The target is small ribosomal subunit protein bS20, from Bacteria candidate phyla.

Target sequence: MPLLKSAKKALRQSVRRRTRNLTRKKAVRDVRIEIRKLVSQGKKKEAEALLPKAYKAFDKAAKRGVIKQNTAARLKSRLTKSLRTTK

Starting binder sequence: GFEEYVSSIENLLEKAEKEYNSIDEDDEESKENALIDALIDMFELIVNSKYKEELYEIILKKVKERFGKSVSDDIIELQVKVVYDFVKSQ

In silico complex, binder last:
Amino acid sequence: MPLLKSAKKALRQSVRRRTRNLTRKKAVRDVRIEIRKLVSQGKKKEAEALLPKAYKAFDKAAKRGVIKQNTAARLKSRLTKSLRTTK
Amino acid sequence: GFEEYVSSIENLLEKAEKEYNSIDEDDEESKENALIDALIDMFELIVNSKYKEELYEIILKKVKERFGKSVSDDIIELQVKVVYDFVKSQ
């Protein structure tokens, strides 16, 4: 039985939204893990080089509601502070 | 048949790659949607096929071949799996 054109459009938009939201979640998780790994290895300069990528991932995730705006702000602040206080 | 599915997949991917490359680099959302839309189209095509598991692997391989310079393999793997699972559940 063929789907109505409007139902098929809504389904497509739902798939787009879910896929993008999961992509944003992965980006936040991955960059946080990568920065923590570099810091644990004593590679502070390499970790600092990832800060723009991390901020972009946090902001994209917050824009889509995947994380809250104040969570994104707290993550940025904690990450920057962490790198400044490490030696 | 199987070969006709593979041919259709290749045609959809070629079209999606041209669209993806024609979109402004600053318009990341539209570029992302071009790939996701192609995945939806391909999986809607094959989801009821008896070859769907084999065709899934072919789609994954071909997406990595065509988009791997622009999208990391980890992201491609995530998006392919998420779209397939969503389409299959319908």
């Amino acid at each position: 039985m063929p789907l109505l054109k409007s139902a098929k459009k809504a389904l497509r938009q739902s798939v787009r939204r879910r896929t993008r939201n999961l992509t944003r979640k992965k980006a936040v998780r991955d960059v946080r893990i990568e920065i923590r790994k570099l810091v644990s290895q004593g590679k502070k300069k390499e970790a600092e080089a990832l800060l723009p990528k991390a901020y972009k991932a946090f902001d994209k995730a917050a824009k889509r509601g995947v994380i809250k705006q104040n969570t994104a702000a707290r993550l940025k602040s904690r990450l920057t502070k962490s790198l400044r206080t490490t030696k | 048949g199987f070969e006709e599915y593979v041919s259709s997949i290749e045609n959809l991917l070629e079209k999606a790659e041209k669209e993806y490359n024609s979109i402004d680099e600053d318009d990341e959302e539209s570029k992302e949607n071009a790939l996701i839309d192609a995945l939806i189209d391909m999986f809607e095509l094959i989801v009821n096929s008896k070859y769907k598991e084999e065709l899934y692997e072919i789609i994954l391989k071909k997406v990595k071949e065509r988009f791997g310079k622009s999208v990391s393999d980890d992201i491609i793997e995530l998006q392919v799996k998420v779209v397939y699972d969503f389409v299959k559940s319908q």

Nothing here rests on measurement; every structure and every effect on binding is a prediction.

In the first round, the binder change I75L is expected to weaken binding. I75, in helix 4, rests against the target's T23 and K26, and leucine keeps the same partners. The contacts do not explain the loss, though the different branching may fit less well. The starting design remains the incumbent.

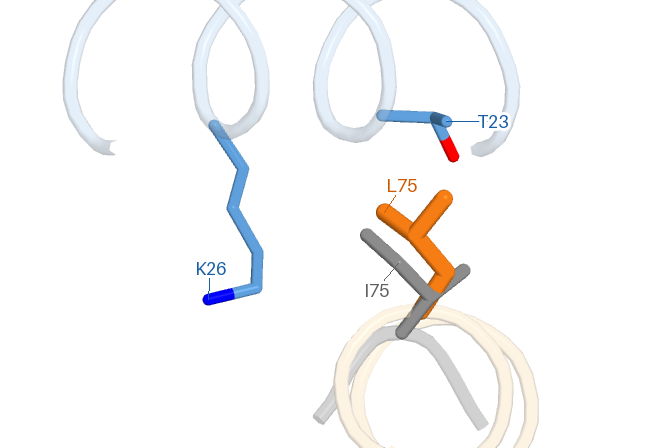
Binder change I75L beside target T23 and K26, with the old side chain in gray, the new one in orange and the target's residues in blue. The close-ups each come from a single predicted structure, whose polar contacts are dashed; the text goes by what most predictions agree on, which may be fewer bonds.

Judged against the incumbent, E14K confers no predicted change in binding. Neither side chain at this helix 1 position holds a contact with the target. Elsewhere, binder L78 picks up target L22, while binder E44 loses its salt bridge to target R12 and binder V83 leaves target T19. The change is not kept.

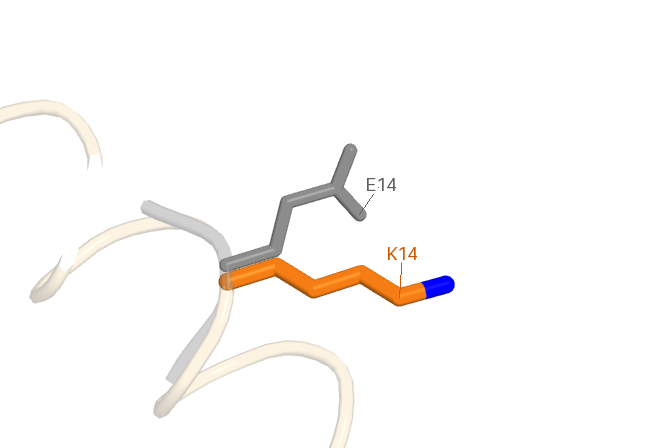
Binder change E14K, with no target residue near enough to draw.

Our model estimates that N33Y, D37T, E44N and V82L together greatly diminish binding. In the incumbent's helix 2, N33 lies against target R16 and hydrogen-bonds to R20, D37 pairs with target R12 and R16, and E44 also pairs with R12. Binder V82, in helix 4, covers target T19 and L22. The variant cannot be placed reliably on the target. Removing acids that face arginines is a plausible cause, but no change is isolated, and all are dropped.

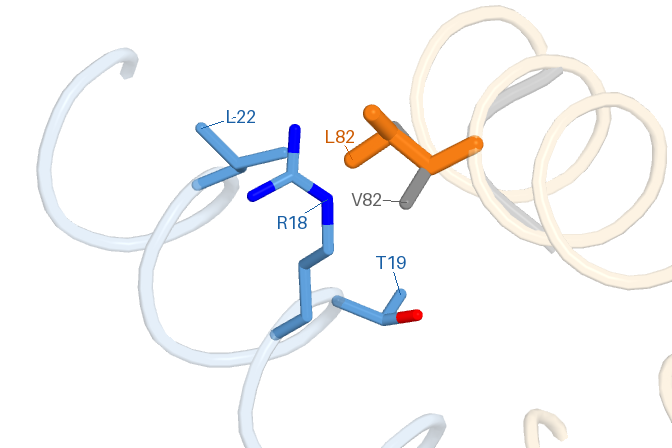
Binder change V82L, overlaid on the earlier design's pose, with target R18, T19 and L22.

Predicted binding after E29D is on par with that of the incumbent. The shorter helix 2 acid gives up packing against target R20, keeps the salt bridges to target R20 and R64, and adds one to R24. Charge may matter more than length here. E29 stays.

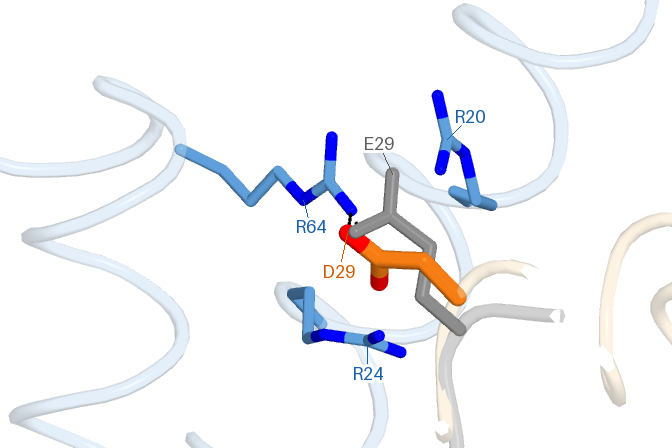
Binder change E29D with target R20, R24 and R64.

With L78R, the design is predicted to bind the target far less readily. L78, in helix 4, sits against target T23 and K26, and the arginine variant yields no trustworthy arrangement of the complex. A positive charge probably suits this spot poorly, since it replaces a nonpolar contact next to a lysine. The incumbent stands.

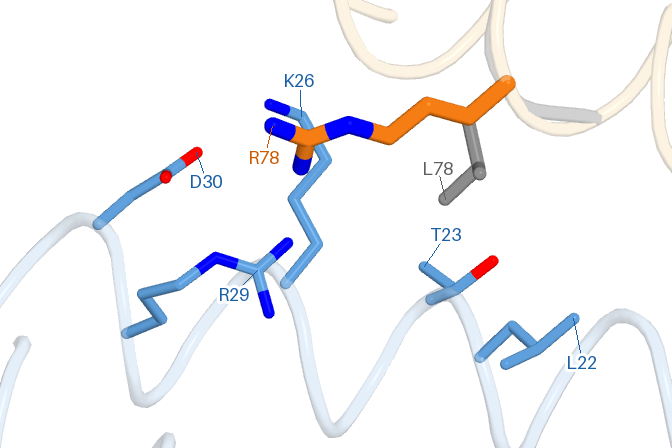
Binder change L78R, overlaid on the earlier design's pose, with target L22, T23, K26, R29 and D30.

The pair I75L and L78F is expected to improve binding, and becomes the incumbent. Both original residues lean on target T23 and K26; now L75 only grazes T23, while F78 lies against target L22 and K26. The gain comes despite the loss of binder E29's packing against target R20, binder D37's salt bridge to target R12 and binder V83's contact with target V15. Since I75L alone fares worse, the ring likely supplies the benefit, perhaps by covering the leucine and the lysine's hydrocarbon stem.

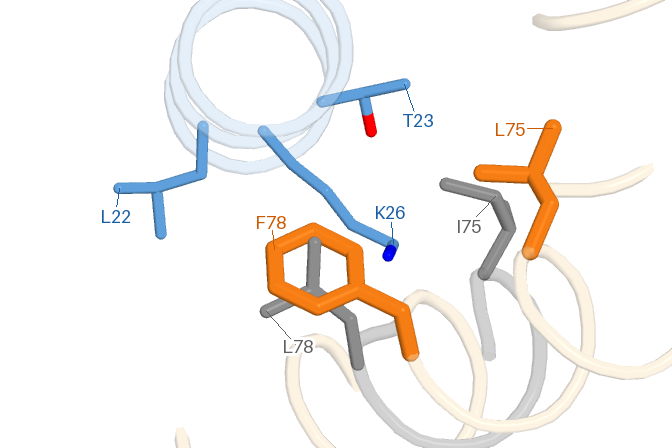
Binder changes L78F and I75L with target L22, T23 and K26.

Judged against this new incumbent, F86I confers improved binding in the model and is carried forward. Near the end of helix 4, F86 touches target V15, R18 and L22, whereas isoleucine keeps only V15 and R18. No added contact explains the gain; a more compact hydrophobic group may simply seat better.

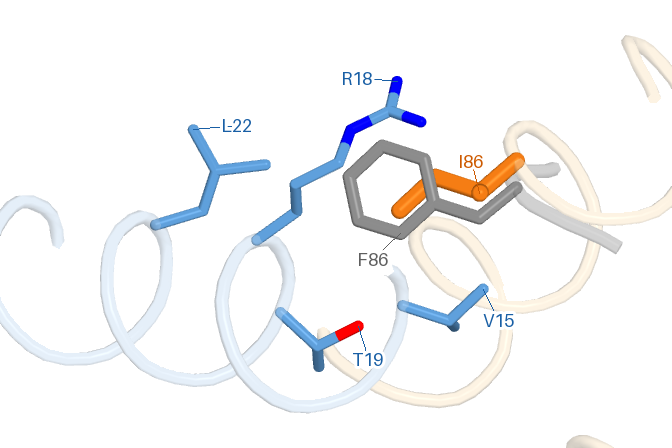
Binder change F86I with target V15, R18, T19 and L22.

Our model estimates that E14K with S89A does not change binding. These binder positions, in helices 1 and 4, have no lasting hold on the target before or after, which fits the result. Neither change is adopted.

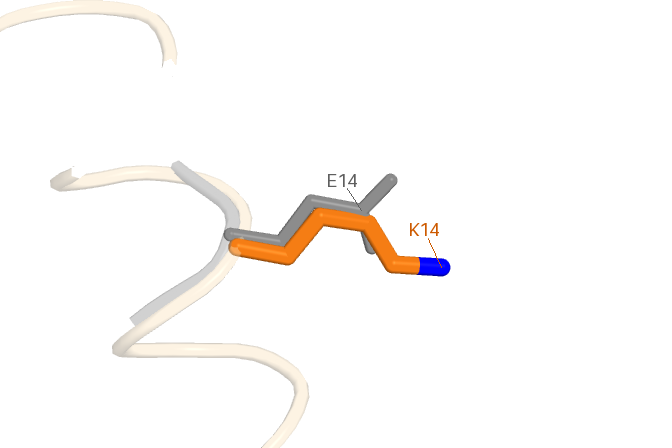
Binder change E14K, with no target residue within drawing range.

Predicted binding after E32S and I86F is far worse than that of the incumbent. Binder E32, in helix 2, lies along target R20 and forms a salt bridge with R24, which serine cannot do, while binder I86 meets target V15 and R18. The variant's placement is too uncertain to read contacts from. Restoring F86 undoes an earlier gain, and losing the acid probably adds to the cost, though E32S is not tested alone. Both are discarded.

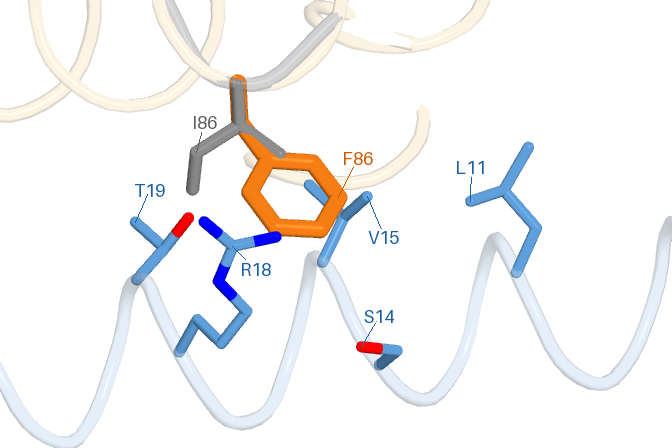
Binder change I86F, overlaid on the earlier design's pose, with target L11, S14, V15, R18 and T19.

With G1S, the design is predicted to bind the target as before. The binder's first residue sits in a loop and makes no stable contact as either glycine or serine. The incumbent is unchanged.

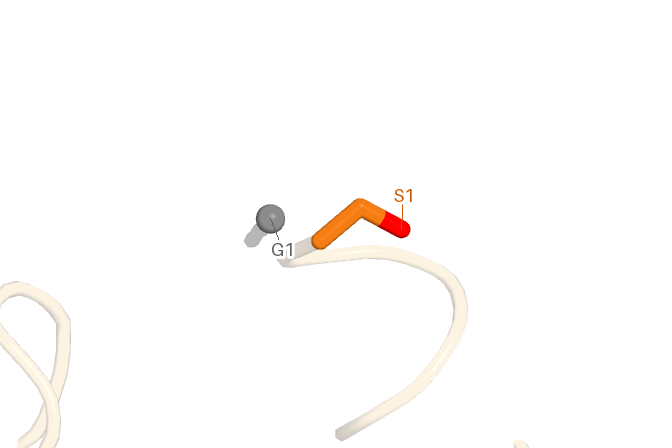
Binder change G1S, with no target residue close enough to show.

The combination of E28Q, E29N, I36L and I86V is expected to weaken binding greatly. In helix 2, Q28 loses the salt bridge to target K60, and N29 trades the bridge to target R20 for glancing contact with R20, R24 and R64. Binder I36 spans target R16, T19 and R20, but leucine reaches only T19. Binder V86 still meets target V15 and R18. Lost charge pairing and thinner packing may both contribute, and the set is rejected.

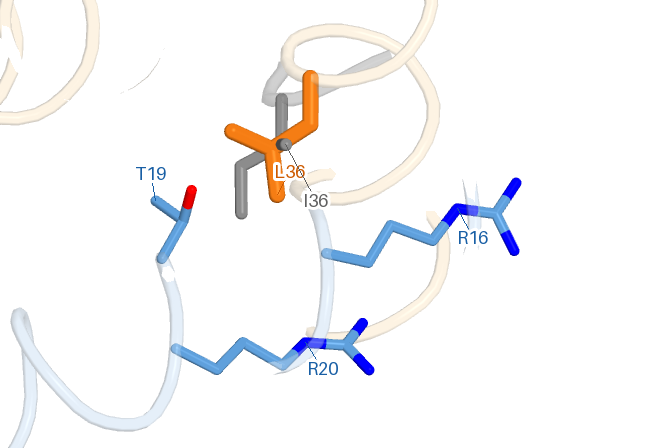
Binder change I36L with target R16, T19 and R20.

Judged against the incumbent, E17I makes no difference to predicted binding. This helix 1 position does not engage the target whether acidic or hydrophobic, and E17 is retained.

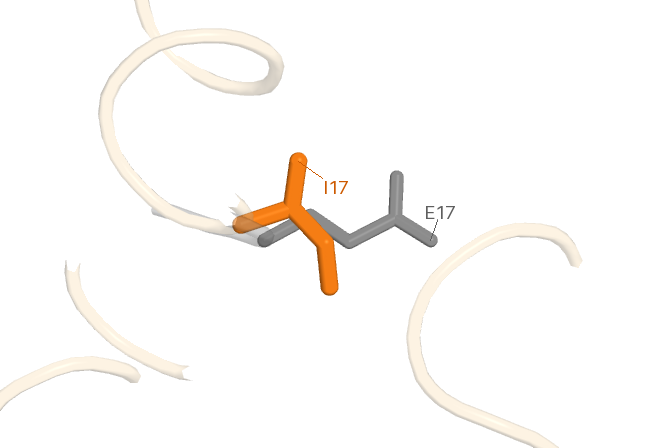
Binder change E17I, with no target residue near enough to draw.

Our model estimates that K69S leaves binding as it is. Neither lysine nor serine at this helix 3 site has a steady partner on the target, so the charge seems to matter little. K69 stays.

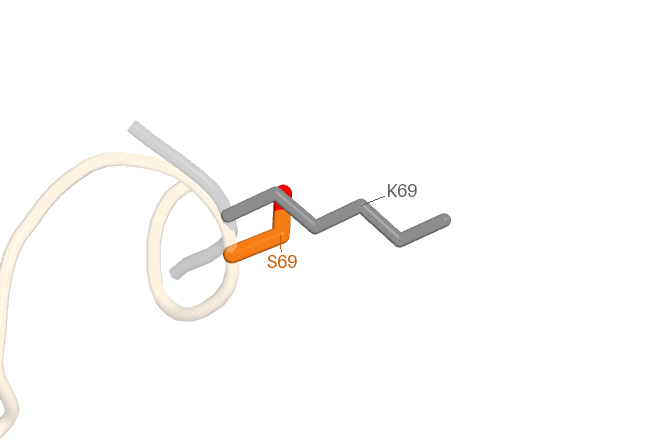
Binder change K69S, with no target residue within drawing range.

Computed binding after E19L and D73L is on par with that of the incumbent. These binder acids, in helices 1 and 4, form no persistent target contact, and neither do the leucines. Acids without a target partner appear dispensable, but the changes are not carried forward.

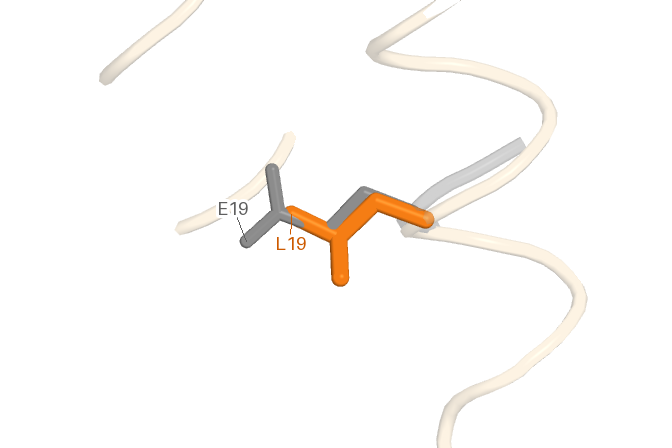
Binder change E19L, with no target residue close enough to show.

With E28M and Q79Y, the design is predicted to bind far less readily. Methionine forfeits the helix 2 salt bridge to target K60. In helix 4, tyrosine keeps glutamine's contact with target T19 but loses its hydrogen bond to T23, and binder V82 comes away from target L22. Either lost polar link, or the bulk of the ring, could be responsible. The incumbent holds.

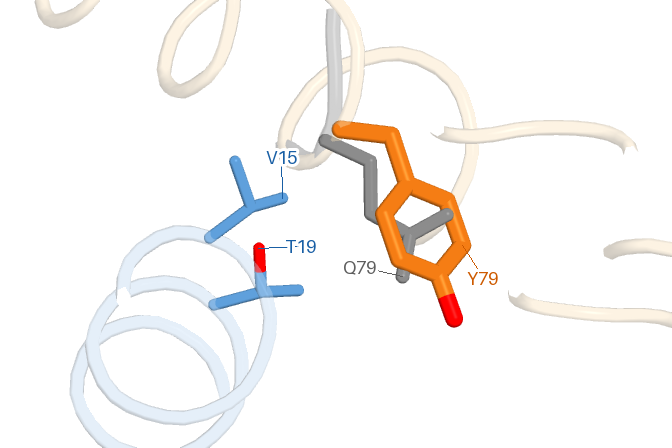
Binder change Q79Y, with the old binder overlaid on the new pose, beside target V15 and T19.

Together, G1S, N33S, F43A and S49T are expected to improve binding, and all pass into the incumbent. In helix 2, S33 preserves asparagine's hydrogen bond to target R20, while binder E32 stops packing against that arginine. Binder loop positions 1 and 49 and helix 2 position 43 have no regular target contact in either form. The contacts leave the gain unexplained, and only G1S, neutral by itself, has been tried alone.

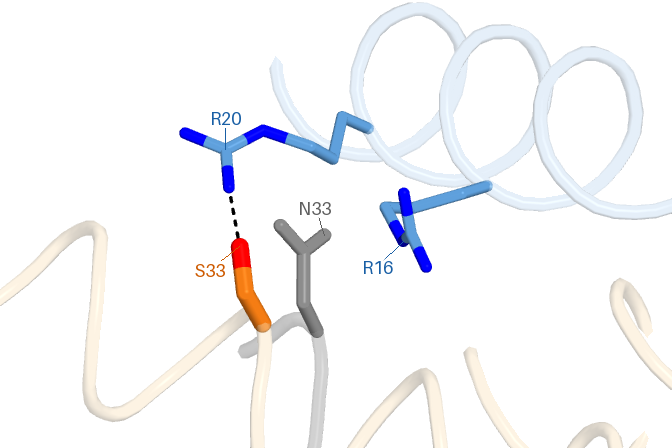
Binder change N33S with target R16 and R20.

Judged against the incumbent, S33H, I40Y, V83A and I86Y confer diminished binding in the model. In helix 2, H33 exchanges the hydrogen bond to target R20 for contact with R16, and Y40 keeps target V15 and hydrogen-bonds to T19 but loses R12 and R16. In helix 4, A83 no longer reaches target T19, while Y86 retains target V15 and R18. Binder D37, L75 and Q79 gain packing against target R12, T23 and T19 respectively, but binder E28 loses a salt bridge to target K56. The new contacts apparently do not repay the losses, and the set is not kept.

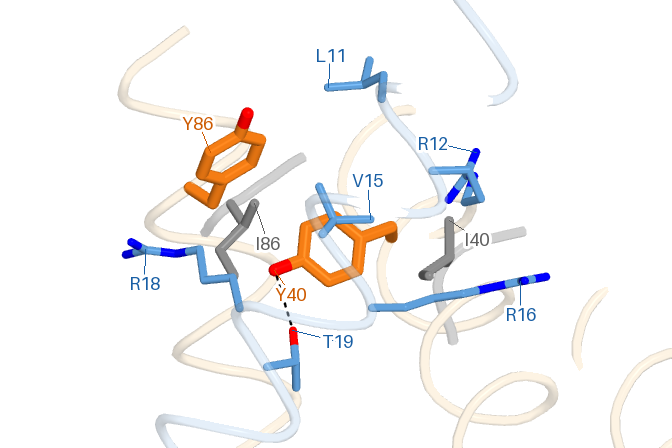
Binder changes I40Y and I86Y with target L11, R12, V15, R16, R18 and T19.

The best design overall carries G1S, N33S, F43A, S49T, I75L, L78F and F86I. It is predicted to bind far better than the start, with a confidently modelled interface.

Final binder sequence: SFEEYVSSIENLLEKAEKEYNSIDEDDEESKESALIDALIDMAELIVNTKYKEELYEIILKKVKERFGKSVSDDLIEFQVKVVYDIVKSQ

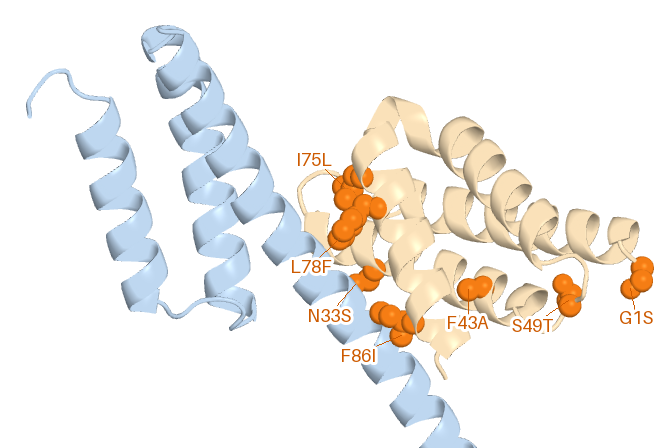
The whole final complex, with the target in pale blue, the binder in pale orange and side chains that differ from the start as orange spheres.

The predictions favor a binder that meets this target's basic residues with an acidic helix 2. Binder E28 pairs with target K56 and K60, E29 with target R20, E32 with target R24, D37 with target R16, and D41 and E44 with target R12; aspartate also serves at 29. Between these acids, binder I36 and I40 cover target V15, T19 and the neighboring arginine stems, and serine or asparagine at 33 hydrogen-bonds to target R20.

On helix 4 they favor mostly nonpolar side chains: phenylalanine at 78 against target L22 and K26, valines at 82 and 83 around target T19, and isoleucine rather than phenylalanine at 86 against target V15 and R18. Binder Q79 adds a hydrogen bond to target T23, and binder D74 pairs with target K26, though it lies near the like charge of target D30.

The predictions argue against arginine at 78 and against I75L on its own. Every round that neutralizes a salt-bridging acid fares far worse, and those placing rings at 33, 40 or 79 also lose, although each of these comes bundled with other changes. The substitutions tried at binder positions 14, 17, 19, 69, 73 and 89 leave predicted binding about where it is.